Mutating an antibody Fv against Pyrococcus horikoshii PH0637

An asparagine where a loop runs into a helix is the most distinctive residue of this site on PH0637, a UPF0111 protein from Pyrococcus horikoshii. The starting antibody hydrogen-bonds to it backbone to backbone. All structures and outcomes here come from computation, and none reflects a measured affinity.

Target: MIKMQVWKKLFAKSPFKPLIRHAEVVVQTVETLEKALDSWARGDYENMKEYAKKVDDLEDIADKIKSELRDSITSKLLMPVQRTDILEYLHMQDKIADAAEDTAKWLLIKRNLDSIPNDIKDIILKMGKESIKAAKLVYEAIKQLDNVLESGFAEKEIKKEYKIIKQIEEVESKIDGLDSKLMEIVFTSELDWKDGLYILNIARTLSNISDKAKDTAERIRVLMNK

Starting Fv: VH: QVQLVQSGAEVKKPGASVKVSCETSGYTFTRYYISWVRQAPGHGLEWMGWISAYNGRTNYAQKLQGRVTMTTDTSTSTAYMELRSLRSDDTAVYYCARTSYLPGDYVRFDYWGQGTLVTVSS VL: DIQMTQSPSSVSASVGDRVTITCRASQGISSYLAWFQHKPGKAPKLLIYKASTLESGVPSRFSGSGSGTDFTLTISSLQPEDFATYYCQQYNTFPYTFGQGTRLEIK

Predicted starting complex, target first:
């Protein structure tokens, strides 16, 4: 809190700008995943495959940005901000992109989706939309943390930050509800067991996107309370 | 002006095969499925299966598995349904239907062929 | 396979009447249900898809409702051209099955 104010005066730049740059790529990654999911649900394997490749490329970019930031922080011993807190945030935020790539990898496994009931596809698409919303809220949260610093930790700006964090928690809770509904359908229908495993693994990777978004939001709480 | 025009009525003996054609026009053939549906006299509609005009993938009703083959010819925008080892209870009007497919939202059987009567009698 | 059961099997009605046809699925199909009109010697005609969405060019006197297992087709004011057989079809789970039909006749 006080250290961040002194940092700003001495260095003229927010320590959060690189994290915002990384978050932009994470958002692009999950937005591309949504396009892959839409193509997947339509049975359009070739377009889904192209979007899944783009998800992989964007995750690679996010990973490279993370590595550059990690190396820069490690090689600069004069950093006045707690290095561990920045690295922990970056780690959680990067896990959002990793989970999106995991989802894309699962989508590629099955070329013919005719055996998958449409209500299951609908729930997966809803989970995807909510997961993307969670990732976008993380982007807004890290941008708002920059505003909190710029304002000198004004109560008004801190309240805005907590509101965003609460929205992330609400989205995660909604995804838990969708996952429970999906689990019930999978285990109470006459779905082939391989299709069931396939669907539940997709759902797990989508839930992981929102779980990591929630974890990232908790790191913002830590950064604010210093 | 989407149209599906089917081949003419056929009379067959038990044990024979029939191949019904469905020539399409007025839309991009490779972007849709073609479903096949039949109606026996005095009975309701029965979905037989479908074929993707994009990649030729098929899915058949279990009752007909092993006796039915669905194919497409993208150069003529035509779908085909062949039913083998015909029995008297295969007597029906056979329809092709364009299937607009958006899983997770809707599947629309929006345009249908005129029907093809296949009669199986000794 | 998902069984689709329509009620009634037939109905006699007069022009101007309100007619209601029901369709029940043997297991949940969410809203993945279509309604078709079928007249002798003609192809089936799509009326409604996704339980309640009216197909383009279909008169607004037709409406659909329901989700899960119980669905309804309603004709608010019957017209002479509406005498036909009506089918529901689920398209949630392969194979996509039809109801047995409801025959709507002139009283």
């Amino acid at each position: 809190m006080i250290k961040m104010q002194v940092w700003k005066k001495l260095f003229a730049k927010s320590p959060f700008k690189p994290l915002i740059r990384h978050a932009e790529v994470v958002v692009q990654t999950v937005e591309t995943l949504e396009k892959a999911l839409d193509s997947w649900a339509r049975g359009d394997y070739e377009n889904m495959k192209e979007y899944a490749k783009k998800v992989d490329d964007l995750e690679d970019i996010a990973d490279k940005i993370k590595s550059e930031l990690r190396d820069s922080i490690t090689s600069k011993l004069l950093m006045p901000v707690q290095r561990t807190d920045i690295l922990e945030y970056l780690h959680m935020q990067d896990k959002i992109a990793d989970a999106a790539e995991d989802t894309a990898k699962w989508l590629l496994i099955k070329r013919n989706l005719d055996s998958i009931p449409n209500d299951i596809k609908d729930i997966i698409l809803k989970m995807g939309k909510e997961s993307i919303k969670a990732a976008k809220l993380v982007y807004e949260a890290i941008k708002q943390l920059d505003n909190v610093l710029e304002s000198g930790f004004a109560e008004k700006e801190i309240k805005k930050e907590y509101k965003i964090i609460k929205q992330i928690e609400e989205v995660e809770s909604k995804i838990d509800g969708l996952d429970s509904k999906l689990m019930e359908i999978v285990f109470t229908s006459e779905l082939d067991w391989k299709d069931g495993l396939y669907i539940l693994n997709i759902a797990r990777t989508l839930s992981n996107i929102s779980d990591k978004a929630k974890d990232t939001a908790e790191r913002i709480r830590v950064l604010m309370n210093k | 002006q989407v149209q599906l025009v089917q081949s003419g009525a056929e009379v067959k003996k038990p044990g024979a095969s029939v191949k019904v054609s469905c020539e399409t026009s007025g839309y991009t053939f490779t972007r849709y499925y073609i479903s096949w549906v039949r109606q026996a006299p005095g009975h309701g509609l029965e979905w037989m299966g479908w074929i993707s005009a994009y990649n030729g993938r098929t899915n058949y009703a279990q009752k007909l598995q092993g006796r039915v083959t669905m194919t497409t010819d993208t150069s003529t925008s035509t779908a085909y349904m062949e039913l083998r080892s015909l029995r008297s209870d295969d007597t029906a009007v056979y329809y092709c239907a364009r299937t607009s497919y958006l899983p997770g939202d809707y599947v629309r059987f929006d345009y249908w062929g005129q029907g093809t009567l296949v009669t199986v009698s000794s | 396979d998902i069984q689709m059961t329509q009620s009634p099997s037939s109905v006699s009605a007069s022009v101007g009447d309100r007619v209601t046809i029901t369709c029940r699925a043997s297991q949940g199909i969410s809203s993945y249900l279509a309604w078709f009109q079928h007249k002798p010697g003609k192809a089936p005609k799509l009326l409604i898809y996704k339980a309640s969405t009216l197909e383009s060019g279909v008169p607004s006197r037709f409406s659909g409702s329901g989700s899960g297992t119980d669905f309804t087709l309603t004709i608010s004011s019957l017209q002479p051209e509406d005498f036909a057989t009506y089918y529901c079809q689920q398209y949630n789970t392969f194979p996509y099955t039809f109801g047995q039909g409801t025959r709507l006749e002139i009283k």

Numbering is sequential along each chain and follows no antibody scheme. Binder residues are marked VH or VL.

The asparagine is target Asn118, held by VL Tyr32, Tyr91 and Asn92, while VL Ser30, Tyr32 and Asn92 meet its neighbour Asp119. In CDR-H3, VH Tyr101, Leu102 and Pro103 gather around target Arg42. In CDR-H2, VH Trp50 meets target Asp114 and VH Arg57 rests on target Asn112.

Round 1 combines VH p.Trp50Tyr and VL p.Asn92Phe. Predicted binding is sharply reduced, so the start remains the incumbent, the best design so far. No reliable complex emerges to show new contacts. Originally, VH Trp50 hydrogen-bonds to target Asp114, and VL Asn92 to target Asn118 and Asp119. A phenylalanine ring cannot replace an amide's hydrogen bonds, which is a plausible cause, although either mutation could be responsible.

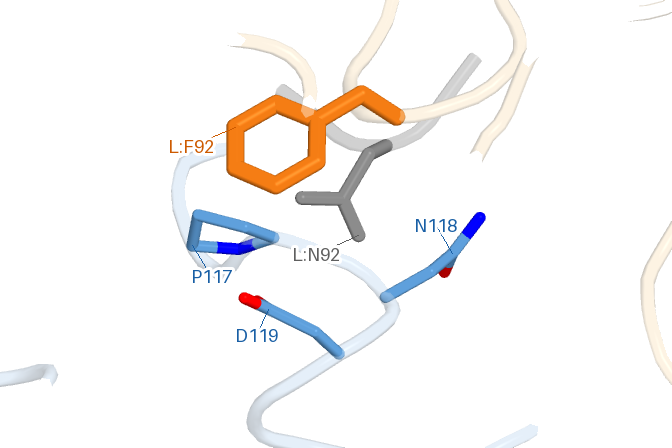
VL p.Asn92Phe beside target Pro117, Asn118 and Asp119, with the old side chain gray, the new one orange and target residues blue. These views use one predicted model apiece and draw its polar contacts as dashes; the text counts only contacts that most of the models share.

Round 2 tries VH p.Tyr33Gly in CDR-H1 with VH p.Thr99Glu and p.Arg108Tyr in CDR-H3. The set reduces predicted binding and is dropped. VH Tyr33 only grazes target Asp114, and none of the replacements holds a steady contact. Elsewhere, VL Phe94 gains packing on target Asp114 while VH Leu102 leaves target Arg42. An indirect effect on loop shape is possible.

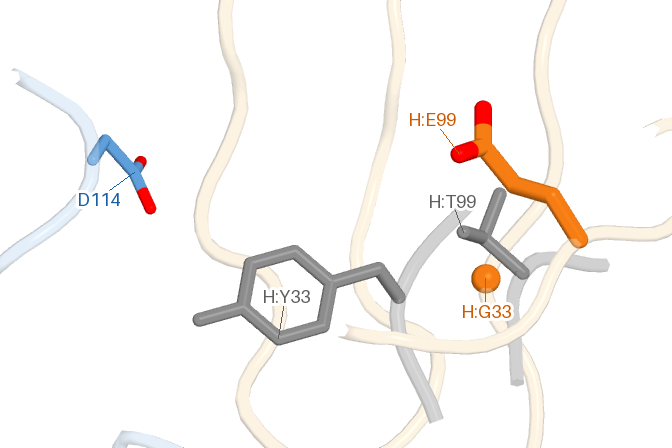
VH p.Tyr33Gly and p.Thr99Glu with target Asp114.

Round 3 pairs VH p.Tyr33Gly with VH p.Tyr101Trp. Predicted binding improves, making this the incumbent. The tryptophan still lies against target Arg42 but lacks the tyrosine's hydrogen bond to target Lys121, and the glycine makes no lasting contact. The gains come elsewhere: VH Asn55 bonds to the backbone of target Gly43, VL Ser30 bonds to target Asp119, and VL Gln27 meets target Glu190. The Fv may be settling differently, but neither mutation can be credited alone.

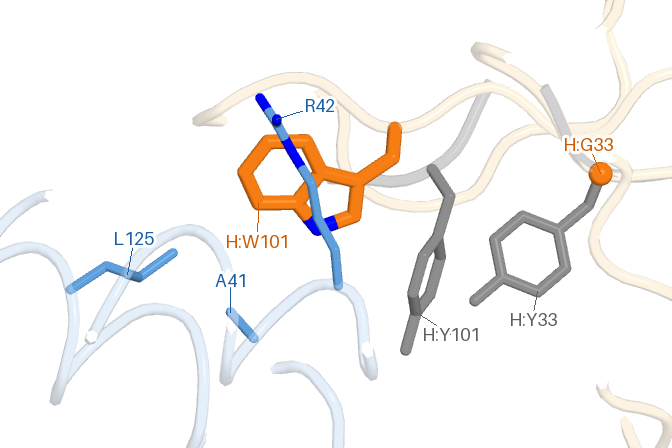
VH p.Tyr101Trp and p.Tyr33Gly with target Ala41, Arg42 and Leu125, the old binder overlaid on the new pose.

Round 4 makes VH p.Thr58Arg in CDR-H2. Predicted binding is essentially unchanged, and the incumbent stays. Either side chain merely brushes target Asp114, so the added positive charge finds no salt bridge. VH Gly104 gains a backbone hydrogen bond to target Asp122, but VH Asp105 also approaches that carboxylate, and repulsion may offset the gain.

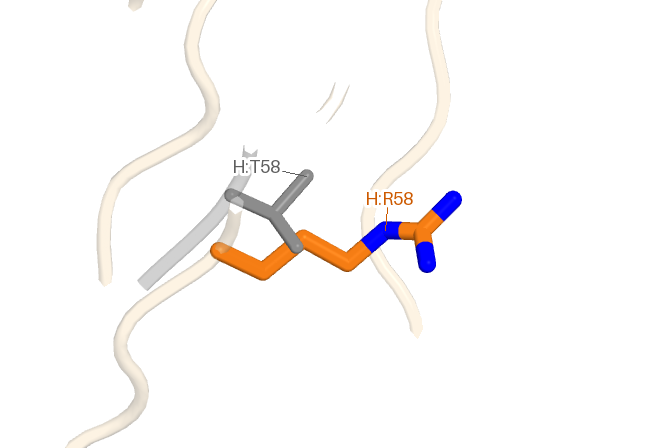
VH p.Thr58Arg, with no target residue close enough to draw.

Round 5 tests VH p.Tyr106Trp in CDR-H3. It leaves predicted binding about level and is not kept. Where tyrosine has no steady contact, the larger indole reaches target Ala41, Asn118 and Leu125. The contacts do not explain why this extra packing brings no benefit.

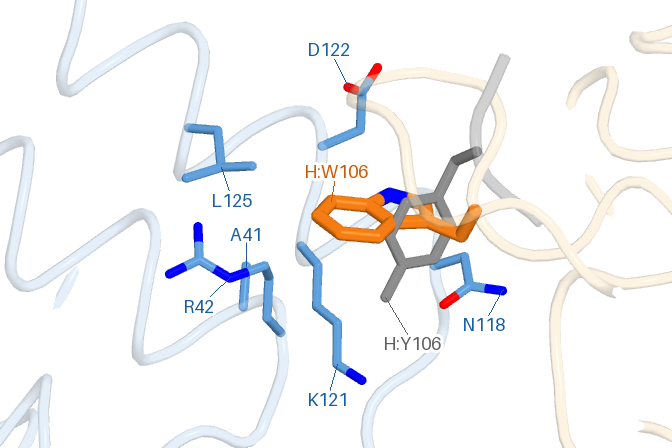
VH p.Tyr106Trp among target Ala41, Arg42, Asn118, Lys121, Asp122 and Leu125.

Round 6 combines VH p.Tyr106Trp with VL p.Thr93Tyr and p.Phe94Tyr in CDR-L3. Again predicted binding holds steady, and the incumbent stands. The indole hydrogen-bonds to target Asp122 and the Asn118 backbone. VL Tyr93 lies against target Pro117, which threonine hardly reaches, and VL Tyr94 keeps phenylalanine's contact with target Asp114. Meanwhile VH Tyr54, Asn55 and Arg57 lose contacts, perhaps cancelling those gains.

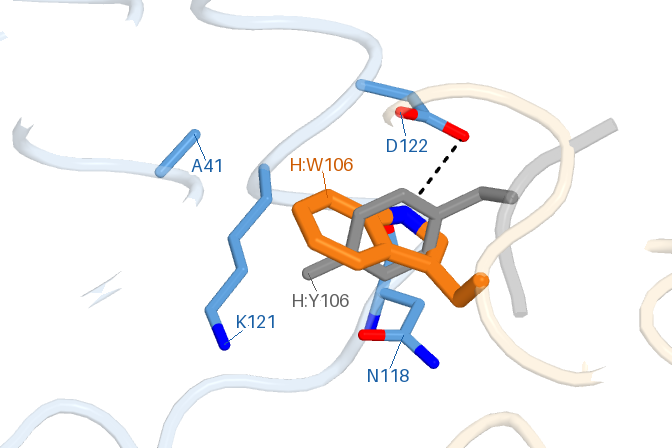
VH p.Tyr106Trp with target Ala41, Asn118, Lys121 and Asp122.

Round 7 brings VH p.Leu102Lys and VL p.Phe94Tyr. Predicted binding falls, and both are discarded. Neither residue at VH 102 steadily touches the target, and either ring at VL 94 rests on target Asp114. VH Tyr54 and Asn55 lose hydrogen bonds to target Asp44 and Gly43, which may matter, though other contacts form.

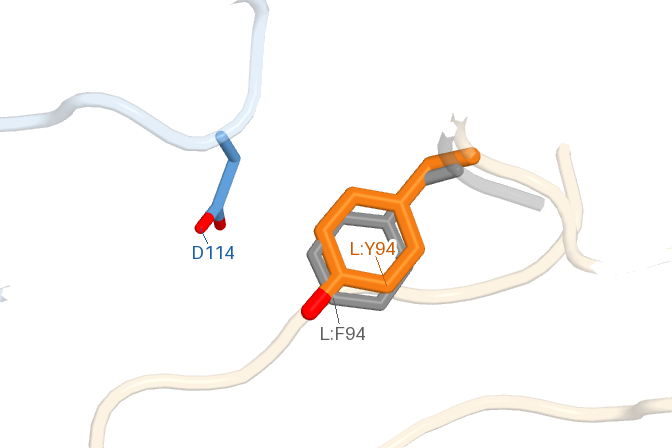
VL p.Phe94Tyr beside target Asp114.

Round 8 joins the reversion VH p.Trp101Tyr to VH p.Tyr106Trp, VL p.Thr93Tyr and VL p.Phe94Tyr. The result is improved predicted binding, and all four enter the incumbent. VH Trp106 lies along target Asn118, Lys121 and Asp122 and hydrogen-bonds to the last, a good use of a broad ring carrying an NH donor. VL Tyr93 covers target Pro117, and VL Tyr94 stays on target Asp114.

This design differs from round 6 only at VH 101, so tyrosine is favored there in this background. Yet it only skims target Arg42, where tryptophan packs. Perhaps the smaller ring lets the rest of the loop seat better.

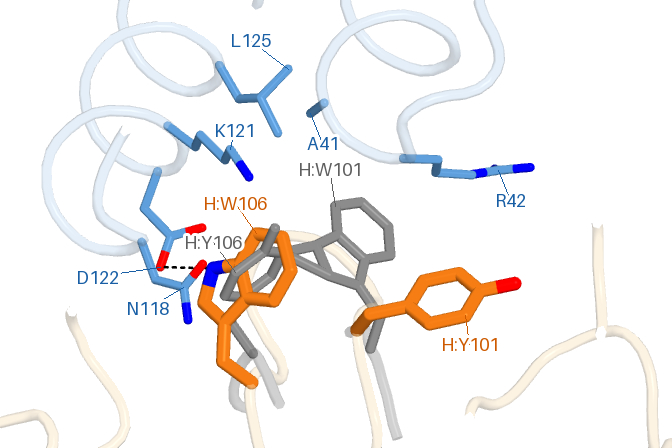
VH p.Tyr106Trp and p.Trp101Tyr with target Arg42, Asn118, Lys121 and Asp122.

Round 9 introduces VL p.Ser30Tyr in CDR-L1 with the reversions VL p.Tyr93Thr and p.Tyr94Phe. Predicted binding drops steeply, so the incumbent is retained. VL Tyr30 reaches target Asp119 and Ile185 but gives up serine's hydrogen bond to Asp119. Packing on target Pro117 fades, and VH Trp106 loses its bond to target Asp122. Any of these losses could contribute.

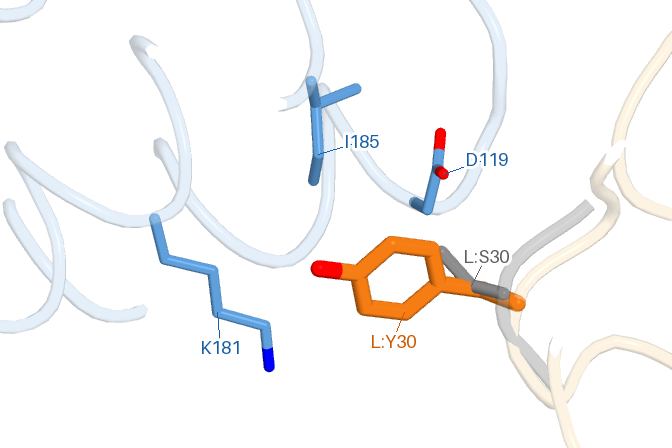
VL p.Ser30Tyr near target Asp119, Lys181 and Ile185.

Round 10 tries VL p.Gly28Arg and p.Ser31Asp, both in CDR-L1. There is no clear change in predicted binding, and the pair is set aside. Unlike glycine, the arginine reaches the target, forming a salt bridge with Asp119 and touching Ile185, while VL 31 stays out of contact. The cost of desolvating the charges may consume what the bridge offers.

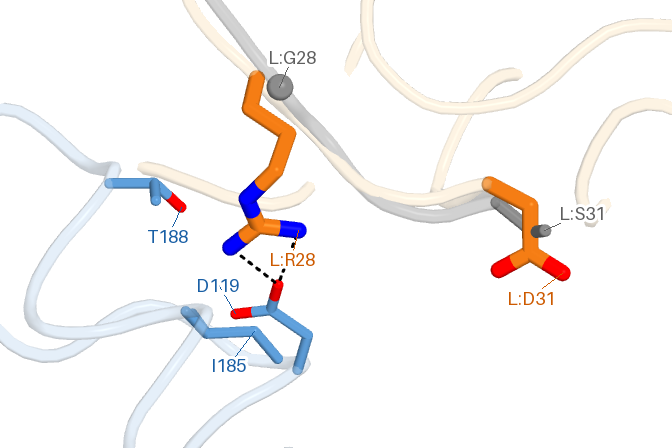
VL p.Gly28Arg and p.Ser31Asp with target Asp119, Ile185 and Thr188.

Round 11 combines VH p.Arg31Asp in CDR-H1, VH p.Leu102Lys and VL p.Ser31Asp. Predicted binding improves slightly, and all three are carried forward. Neither position 31 engages the target before or after, and the lysine only grazes target Arg42. The contacts do not explain the gain, and since the same lysine accompanies a reduction in round 7, it cannot be called generally helpful.

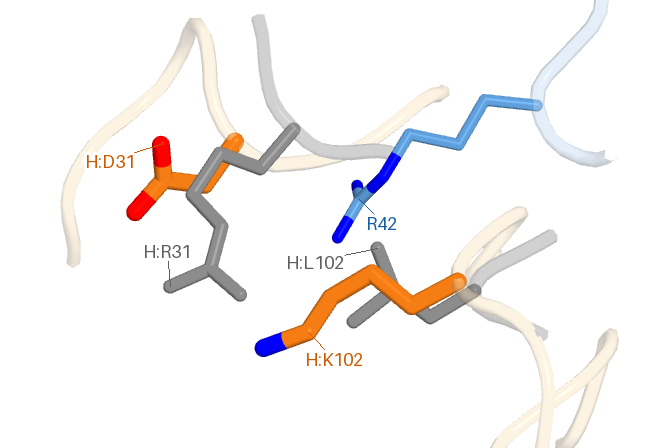
VH p.Leu102Lys and p.Arg31Asp with target Arg42.

Round 12 makes VH p.Lys102Leu, VL p.Gly28Ser and VL p.Tyr93Trp. A slight reduction in predicted binding leaves the incumbent in place. The tryptophan keeps target Pro117 and extends to Ser189 and Leu191, while contacts at the other two positions are unaltered. VH Pro103, however, comes off target Arg42, which might outweigh the wider coverage.

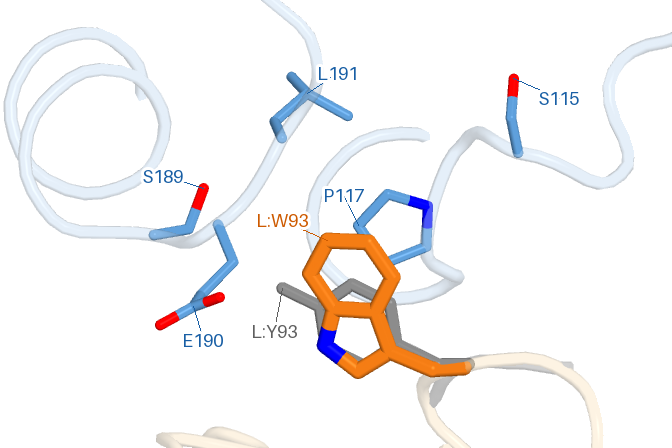
VL p.Tyr93Trp among target Pro117, Ser189, Glu190 and Leu191.

Round 13 pairs VH p.Gly56Lys in CDR-H2 with VL p.Gly28Arg. Predicted binding stays about the same, and neither is adopted. Like the glycines, both new residues lack steady contacts. The salt bridge of round 10 does not recur, suggesting it is easily lost.

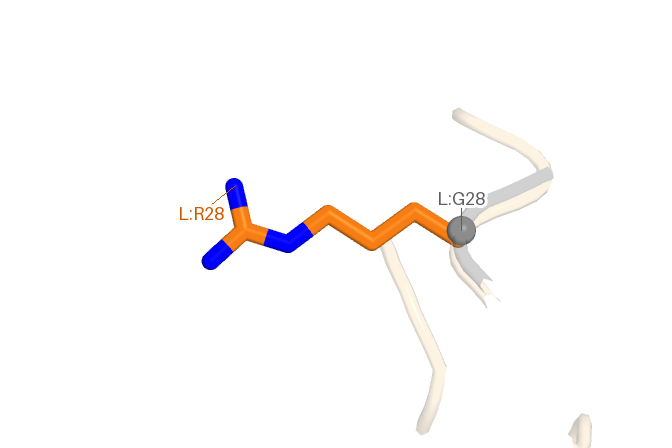
VL p.Gly28Arg, with no target residue near enough to show.

Round 14 tests VL p.Gly28Tyr alone. Predicted binding is effectively unchanged, so glycine stays. The ring adds only glancing contact with target Asp119 and Ile185, consistent with a tolerant position at the rim.

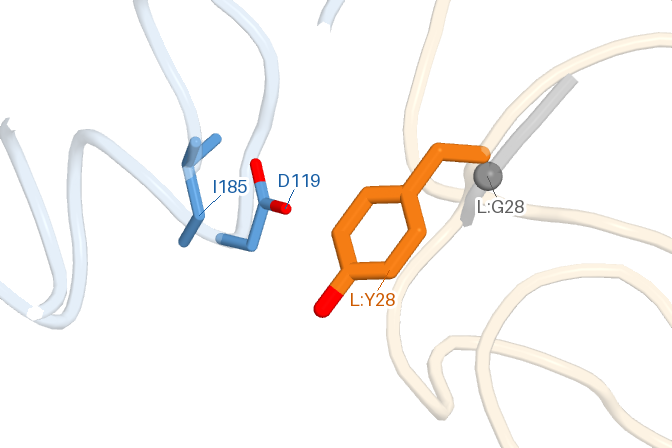
VL p.Gly28Tyr near target Asp119 and Ile185.

The best design overall is the round 11 incumbent, with a confidently modelled interface and greatly improved predicted binding over the start. It carries VH p.Arg31Asp, p.Tyr33Gly, p.Leu102Lys and p.Tyr106Trp, plus VL p.Ser31Asp, p.Thr93Tyr and p.Phe94Tyr.

Final Fv: VH: QVQLVQSGAEVKKPGASVKVSCETSGYTFTDYGISWVRQAPGHGLEWMGWISAYNGRTNYAQKLQGRVTMTTDTSTSTAYMELRSLRSDDTAVYYCARTSYKPGDWVRFDYWGQGTLVTVSS VL: DIQMTQSPSSVSASVGDRVTITCRASQGISDYLAWFQHKPGKAPKLLIYKASTLESGVPSRFSGSGSGTDFTLTISSLQPEDFATYYCQQYNYYPYTFGQGTRLEIK

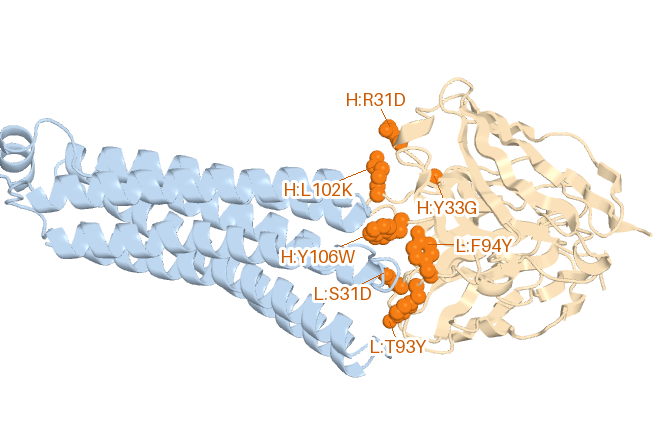
The whole final complex, target pale blue and binder pale orange, with side chains that differ from the start as orange spheres.

The predictions favor a binder built around target Asn118 and Asp119. That means small polar side chains at VL Ser30 and Asn92, supported by VL Tyr32, Tyr96 and the Tyr91 backbone. Further along the helix, target Asp122 takes hydrogen bonds from VH Trp106, the VH Gly104 backbone and VL Tyr32. Target Asp114 pairs with the positive VH Arg57 and polar VH Asn59.

The aromatics are favored as a set: VH Trp106 on the helix, VL Tyr93 on target Pro117 and VL Tyr94 on target Asp114, with tyrosine preferred to tryptophan at VH 101, where it joins VH Pro103 on target Arg42.

The predictions argue against bulky rings at VL 30 or 92, although both are tested only alongside other mutations. They offer little reason to enlarge VL 28, VH 56 or VH 58, and they favor preserving the central hydrogen bonds over adding contacts at the rim.